The target was thymidine kinase from Stutzerimonas stutzeri.

Target sequence: MKLEIIRGPAMSGKTTKLQEILRNAGDKGASIMAGVWSPGSLARSVERIASGSLVTTITIDDCSASQLKMLEKVCKASRWPGVTIYAVEAA

Starting nanobody, numbered sequentially along the chain: QVQLVESGGGLVQPGGRLRLSCAASGFTLSIYIVQWYRQSPGTERELVAAISKSGARTDYGDSVKGRFTISRDNAKTTVYLEMNSLKPEDTATYYCSAIGPYPDYWGRGTQVTVSS

All structures and outcomes described here were computed, and none was tested experimentally.

## Trial 1

The predicted effect of I99N with Y102F on binding was negative. In the binder's CDR3, Ile99 had packed against target Arg48 and Ile49, which the polar Asn99 only grazed, probably leaving nonpolar surface uncovered. Residue 102 moved from target Met33 to Trp37, and binder Pro101 lost its backbone hydrogen bond with Met33.

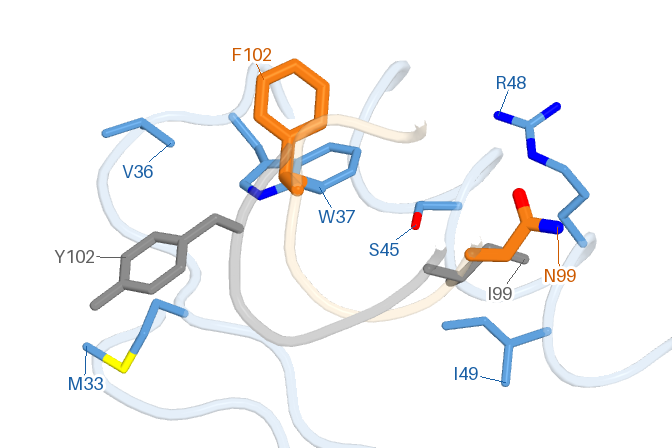
Y102F and I99N near target Met33, Trp37, Arg48 and Ile49, with old side chains gray, new ones orange and target residues blue. Only one of the repeated predictions is pictured each time, with dashes for its possible hydrogen bonds; the text counts only contacts that most of the models share.

## Trial 2

The S54G and P101E variant was predicted to bind more weakly than the reference, still the starting design. No reliable pose emerged. Glycine removed the CDR2 hydroxyl that had bonded to target Asp27, while glutamate replaced the rigid proline paired with target Met33. Either could have unsettled the interface.

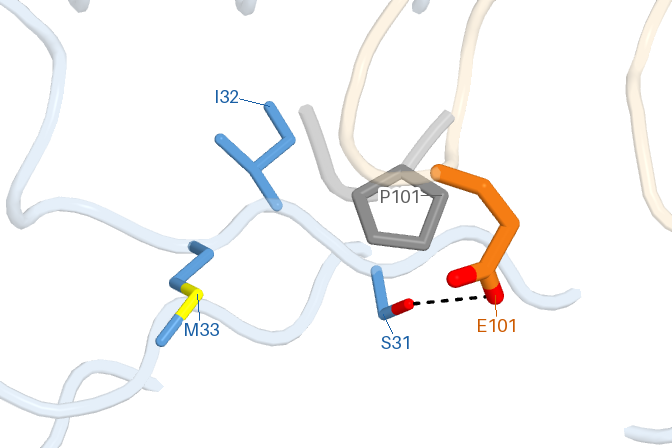
P101E near target Ser31, Ile32 and Met33.

## Trial 3

When I51F, T58K and D104Q were made, modelled recognition of the target deteriorated. The CDR2 positions 51 and 58 remained at the fringe of target Leu54. In CDR3, neutral Gln104 gave up the salt bridge from Asp104 to target Arg48, a plausible cost, and the Pro101 backbone bond also disappeared.

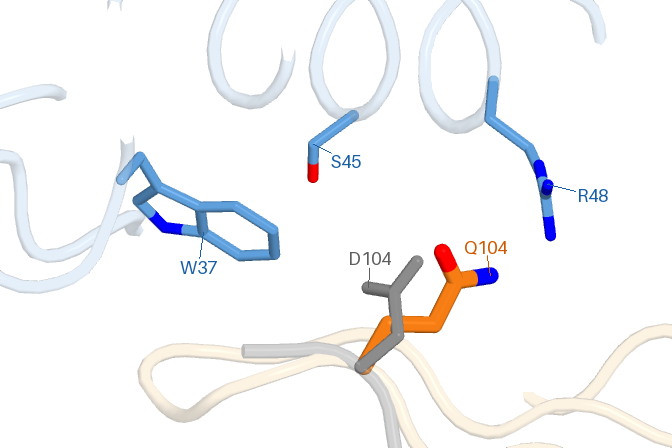
D104Q near target Trp37, Ser45 and Arg48.

## Trial 4

With I51R, D59Q and P101D, predicted binding dropped. Binder Gln59 packed more closely on target Ser53 and Leu54, while Arg51 stayed peripheral. However, Asp101 lacked proline's backbone bond with target Met33, the pose shifted, and the salt bridge to target Arg48 broke.

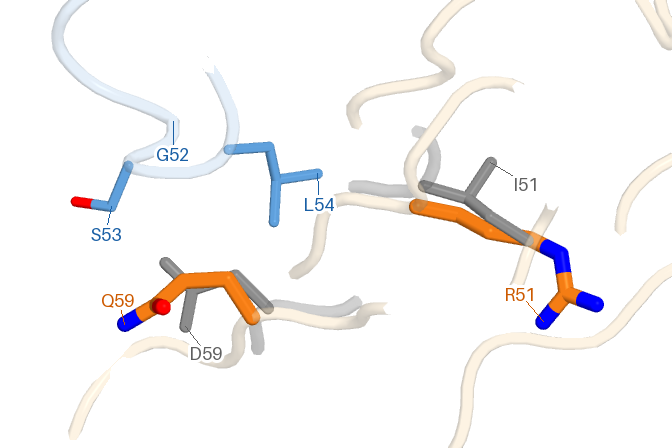
D59Q and I51R near target Gly52, Ser53 and Leu54.

## Trial 5

The computed outcome of I33Y and P103I for target engagement was essentially no change. In CDR1, Tyr33 reached farther than isoleucine, bonding to the backbone of target Asp27 and Gly29 and packing on Gly29, Ala30 and Val55. In CDR3, Ile103 lost proline's packing on target Val36 and Trp37. These changes may have cancelled, and the starting design remained the reference.

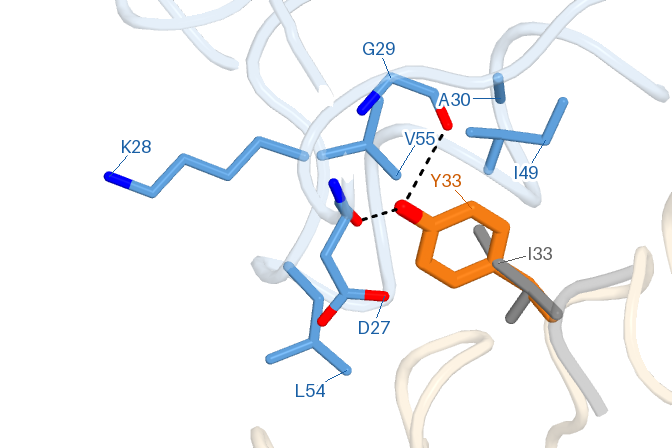
I33Y near target Asp27, Gly29, Ala30 and Val55.

## Trial 6

With I99Y present, the binder's predicted hold on the target tightened. Tyr99 packed on the same target residues as isoleucine, Arg48 and Ile49, but its broad ring probably covered them better. Binder Ile33 gained packing on target Val55, and Ala50 on Gly52 and Leu54, although binder Arg57 lost its bonds to target Asp27. This variant became the reference.

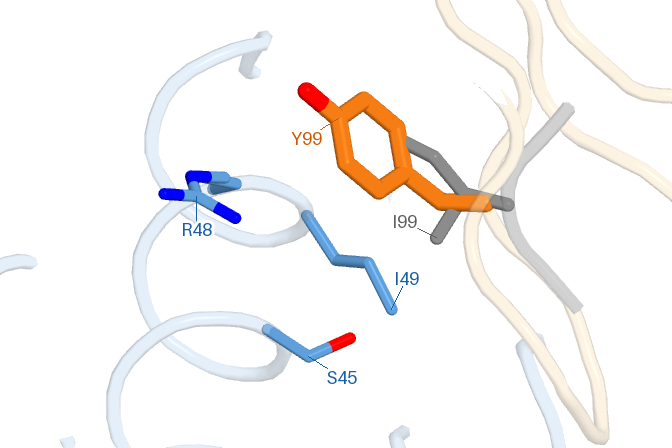
I99Y near target Ser45, Arg48 and Ile49.

## Trial 7

Together, I33Y, Y99F and D104E had a negative effect on predicted binding. Binder Tyr33 bonded to the backbone of target Gly52, and Glu104 added a salt bridge to Arg48, which Asp104 no longer made in the reference. Phe99 kept target Ile49 but lost Arg48, suggesting a role for the tyrosine hydroxyl. Binder Pro101 and Tyr102 also lost packing.

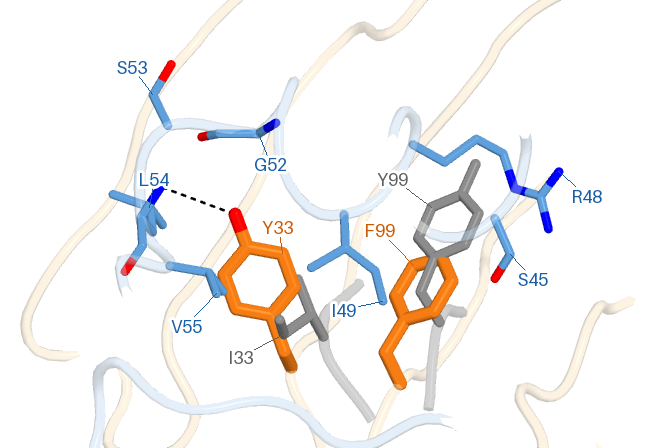
I33Y and Y99F near target Arg48, Ile49, Gly52, Leu54 and Val55.

## Trial 8

The variant carrying S54K, T58V and D104Q was predicted to bind far more weakly than the reference. Binder Lys54 kept the backbone bond to target Asp27 but lost serine's side-chain bond, forming no salt bridge in exchange. Val58 and Gln104 kept their predecessors' contacts. The lost serine bond may have mattered, as may the loss of binder Pro101's backbone bond with target Met33.

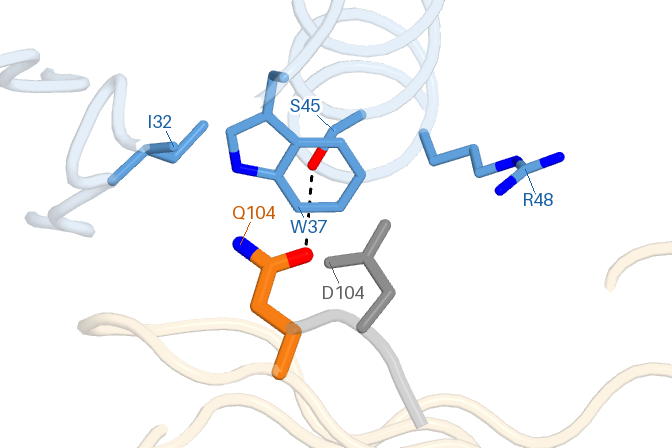
D104Q near target Trp37, Ser45 and Arg48.

## Trial 9

Once R57K was made, predicted recognition deteriorated sharply. In CDR2, Arg57 had packed on target Lys28 and Leu54 and bonded to the Leu54 backbone, whereas lysine gave no dependable pose. Because the charge was unchanged, the site probably needed arginine's reach and flat, hydrogen-bonding guanidinium group.

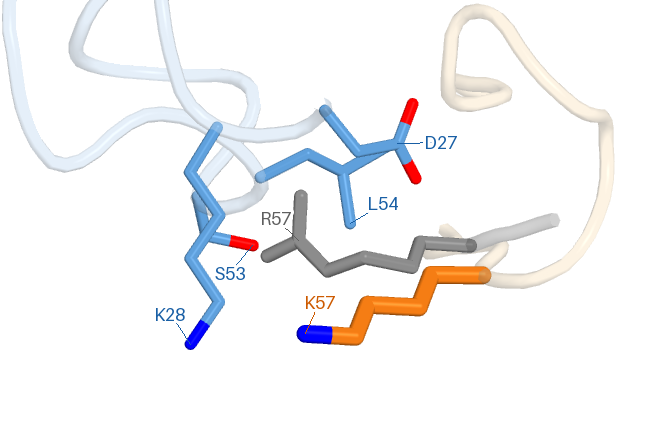
R57K near target Asp27, Lys28 and Leu54.

## Trial 10

I51L was tried alone, and modelled binding fell. Both side chains only brushed target Leu54. Binder Pro101 lost packing on target Met33, but Arg57 regained its salt bridge to target Asp27, so the contacts offered no clear explanation.

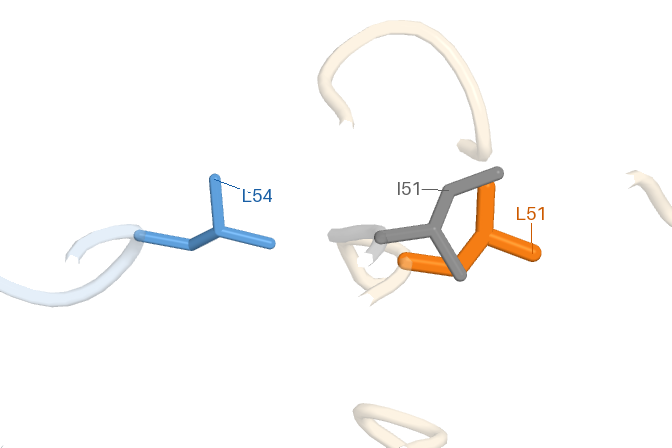
I51L near target Leu54.

## Trial 11

The outcome of Q35K, S52H and Y102L was a large loss in predicted engagement, with no trustworthy pose. In the reference, binder Gln35 had bonded to the backbone of target Arg48, Ser52 had bonded to Asp27, and Tyr102 had packed on Val36 and Trp37. A positive charge near Arg48, crowding at Asp27 or the missing aromatic ring could each have contributed.

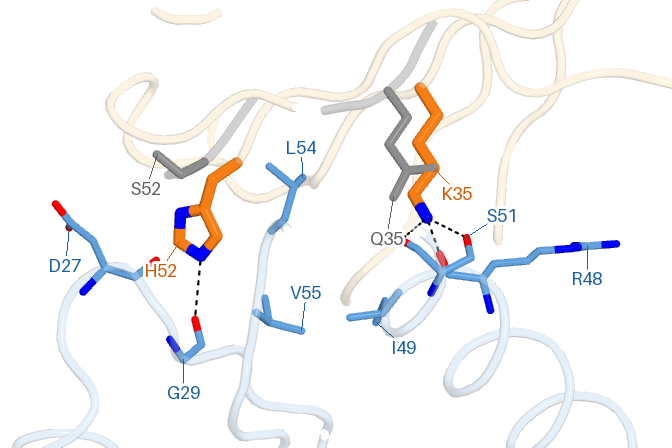
S52H and Q35K near target Asp27, Gly29, Arg48 and Ile49.

## Trial 12

With I33L and D104M in place, the predicted hold loosened. Binder Leu33 extended its packing from target Val55 to Ile49 and Leu54. Met104, however, made no lasting contact, whereas aspartate had packed on target Trp37 and bonded to Ser45. Losing that polar anchor may have outweighed the added packing.

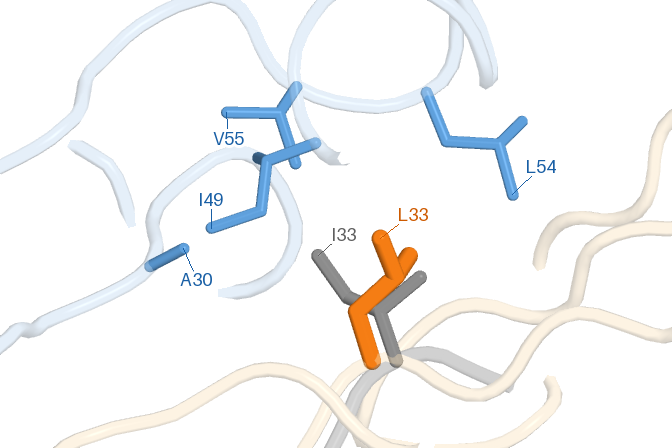
I33L near target Ile49, Leu54 and Val55.

## Trial 13

The effect of T28P and D104E on computed binding was positive. Position 28 in CDR1 had no stable target contact before or after. The longer Glu104 retained target Trp37 and Ser45 and reached Arg48 to form a salt bridge. That was a plausible source of the gain, although Glu104 had made the same contacts in the weaker trial 7 variant, and Pro28 might have stiffened its loop. Both edits entered the reference.

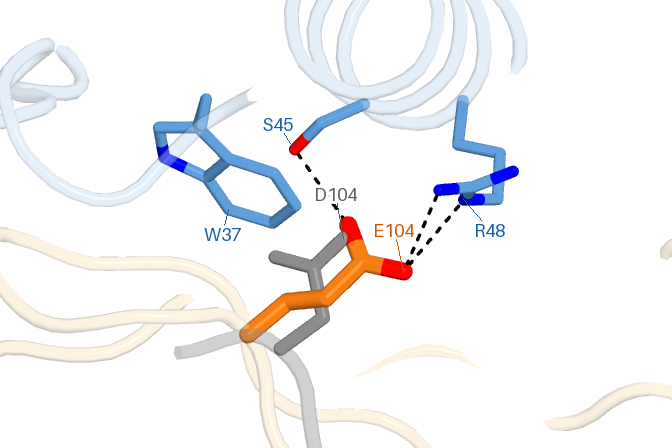
D104E near target Trp37, Ser45 and Arg48.

## Trial 14

The Q35H, I51L and P103R variant was predicted to bind far more strongly than the reference. In CDR1, His35 gave up glutamine's bond to the target Arg48 backbone and lay loosely near Arg48, Ile49 and Gly52. Leu51 remained peripheral, and Arg103 lost proline's packing on target Val36.

The new contacts arose elsewhere in the binder: Asp59 packed on target Leu54, Tyr102 packed on Val36, and the Pro101 backbone bonded to Trp37. Replacing Pro103 may have let CDR3 settle differently, but this trial could not separate the edits. All three were carried forward.

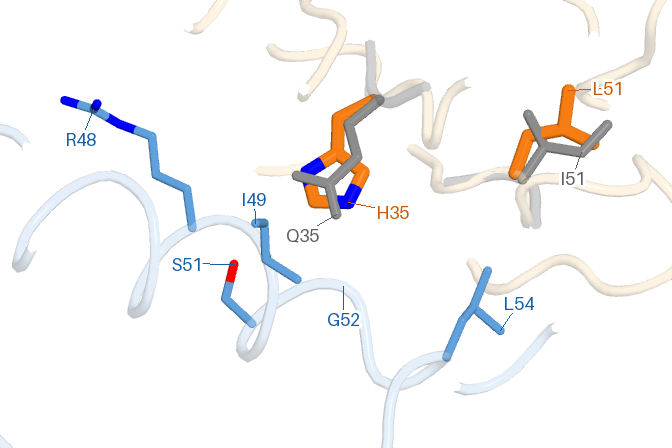
Q35H and I51L near target Arg48, Ile49, Gly52 and Leu54.

## Trial 15

When the reversion H35Q was made, predicted recognition worsened. Gln35 restored the bond to the target Arg48 backbone, and framework Leu47 gained packing on target Ser51. This isolated histidine as the preferred residue in this background, though the contacts did not explain why.

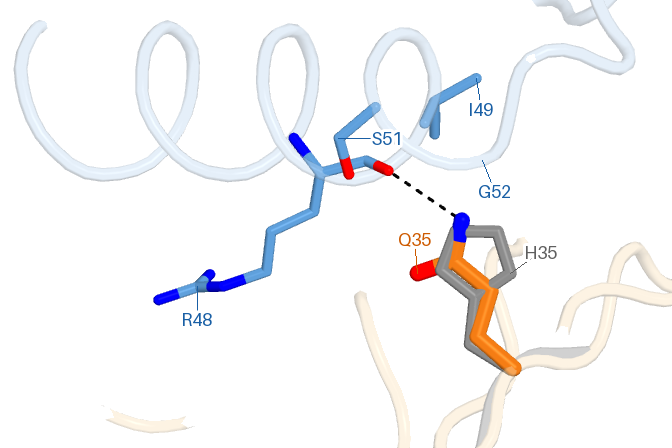
H35Q near target Arg48, Ile49, Ser51 and Gly52.

## Trial 16

With K53F and Y102H, modelled binding declined. In CDR2, Phe53 kept the backbone bond to target Asp27 but, lacking lysine's amine, could not bond to the backbone of Gly26 and Gly29. The smaller His102 kept target Met33 but lost Val36. Binder Arg57 also lost its salt bridge, and Pro101 its bond to target Trp37.

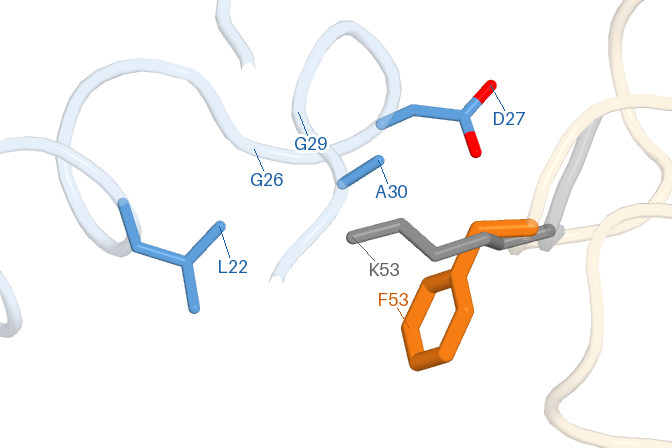
K53F near target Gly26, Asp27 and Gly29.

## Final design and target preferences

The best design came from trial 14 and carried T28P, Q35H, I51L, I99Y, P103R and D104E. It was predicted to bind far better than the starting nanobody, with a confidently modelled interface.

Final sequence: QVQLVESGGGLVQPGGRLRLSCAASGFPLSIYIVHWYRQSPGTERELVAALSKSGARTDYGDSVKGRFTISRDNAKTTVYLEMNSLKPEDTATYYCSAYGPYREYWGRGTQVTVSS

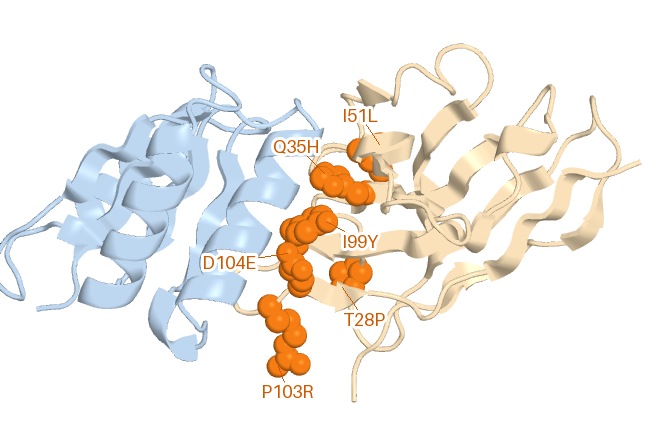
The whole final complex, with the target pale blue, the binder pale orange and side chains differing from the start as orange spheres.

Around the target's Asp27 loop, the predictions favored hydrogen-bond donors in CDR2: small hydroxyls at binder positions 52 and 54, lysine at 53 for the loop's backbone, and arginine at 57 bridging Asp27 and Leu54. Binder Ala50 and Asp59 added packing on target Leu54.

At the target helix bearing Ser45, Arg48 and Ile49, they favored tyrosine at binder position 99, a long acidic side chain at 104 and histidine at 35, with framework Trp106 against Arg48. Along target Met33, Val36 and Trp37, they favored keeping binder Pro101 for its backbone bonds and Tyr102 for packing.

The clearest edit to avoid was lysine in place of Arg57. Uncharged residues at 104, acidic residues at 101 and replacements for serines 52 and 54 also accompanied weaker predicted binding, though only in combination with other edits. Leu51 was unfavorable alone despite appearing in the final design, and an added hydrogen bond did not by itself signal a better predicted binder.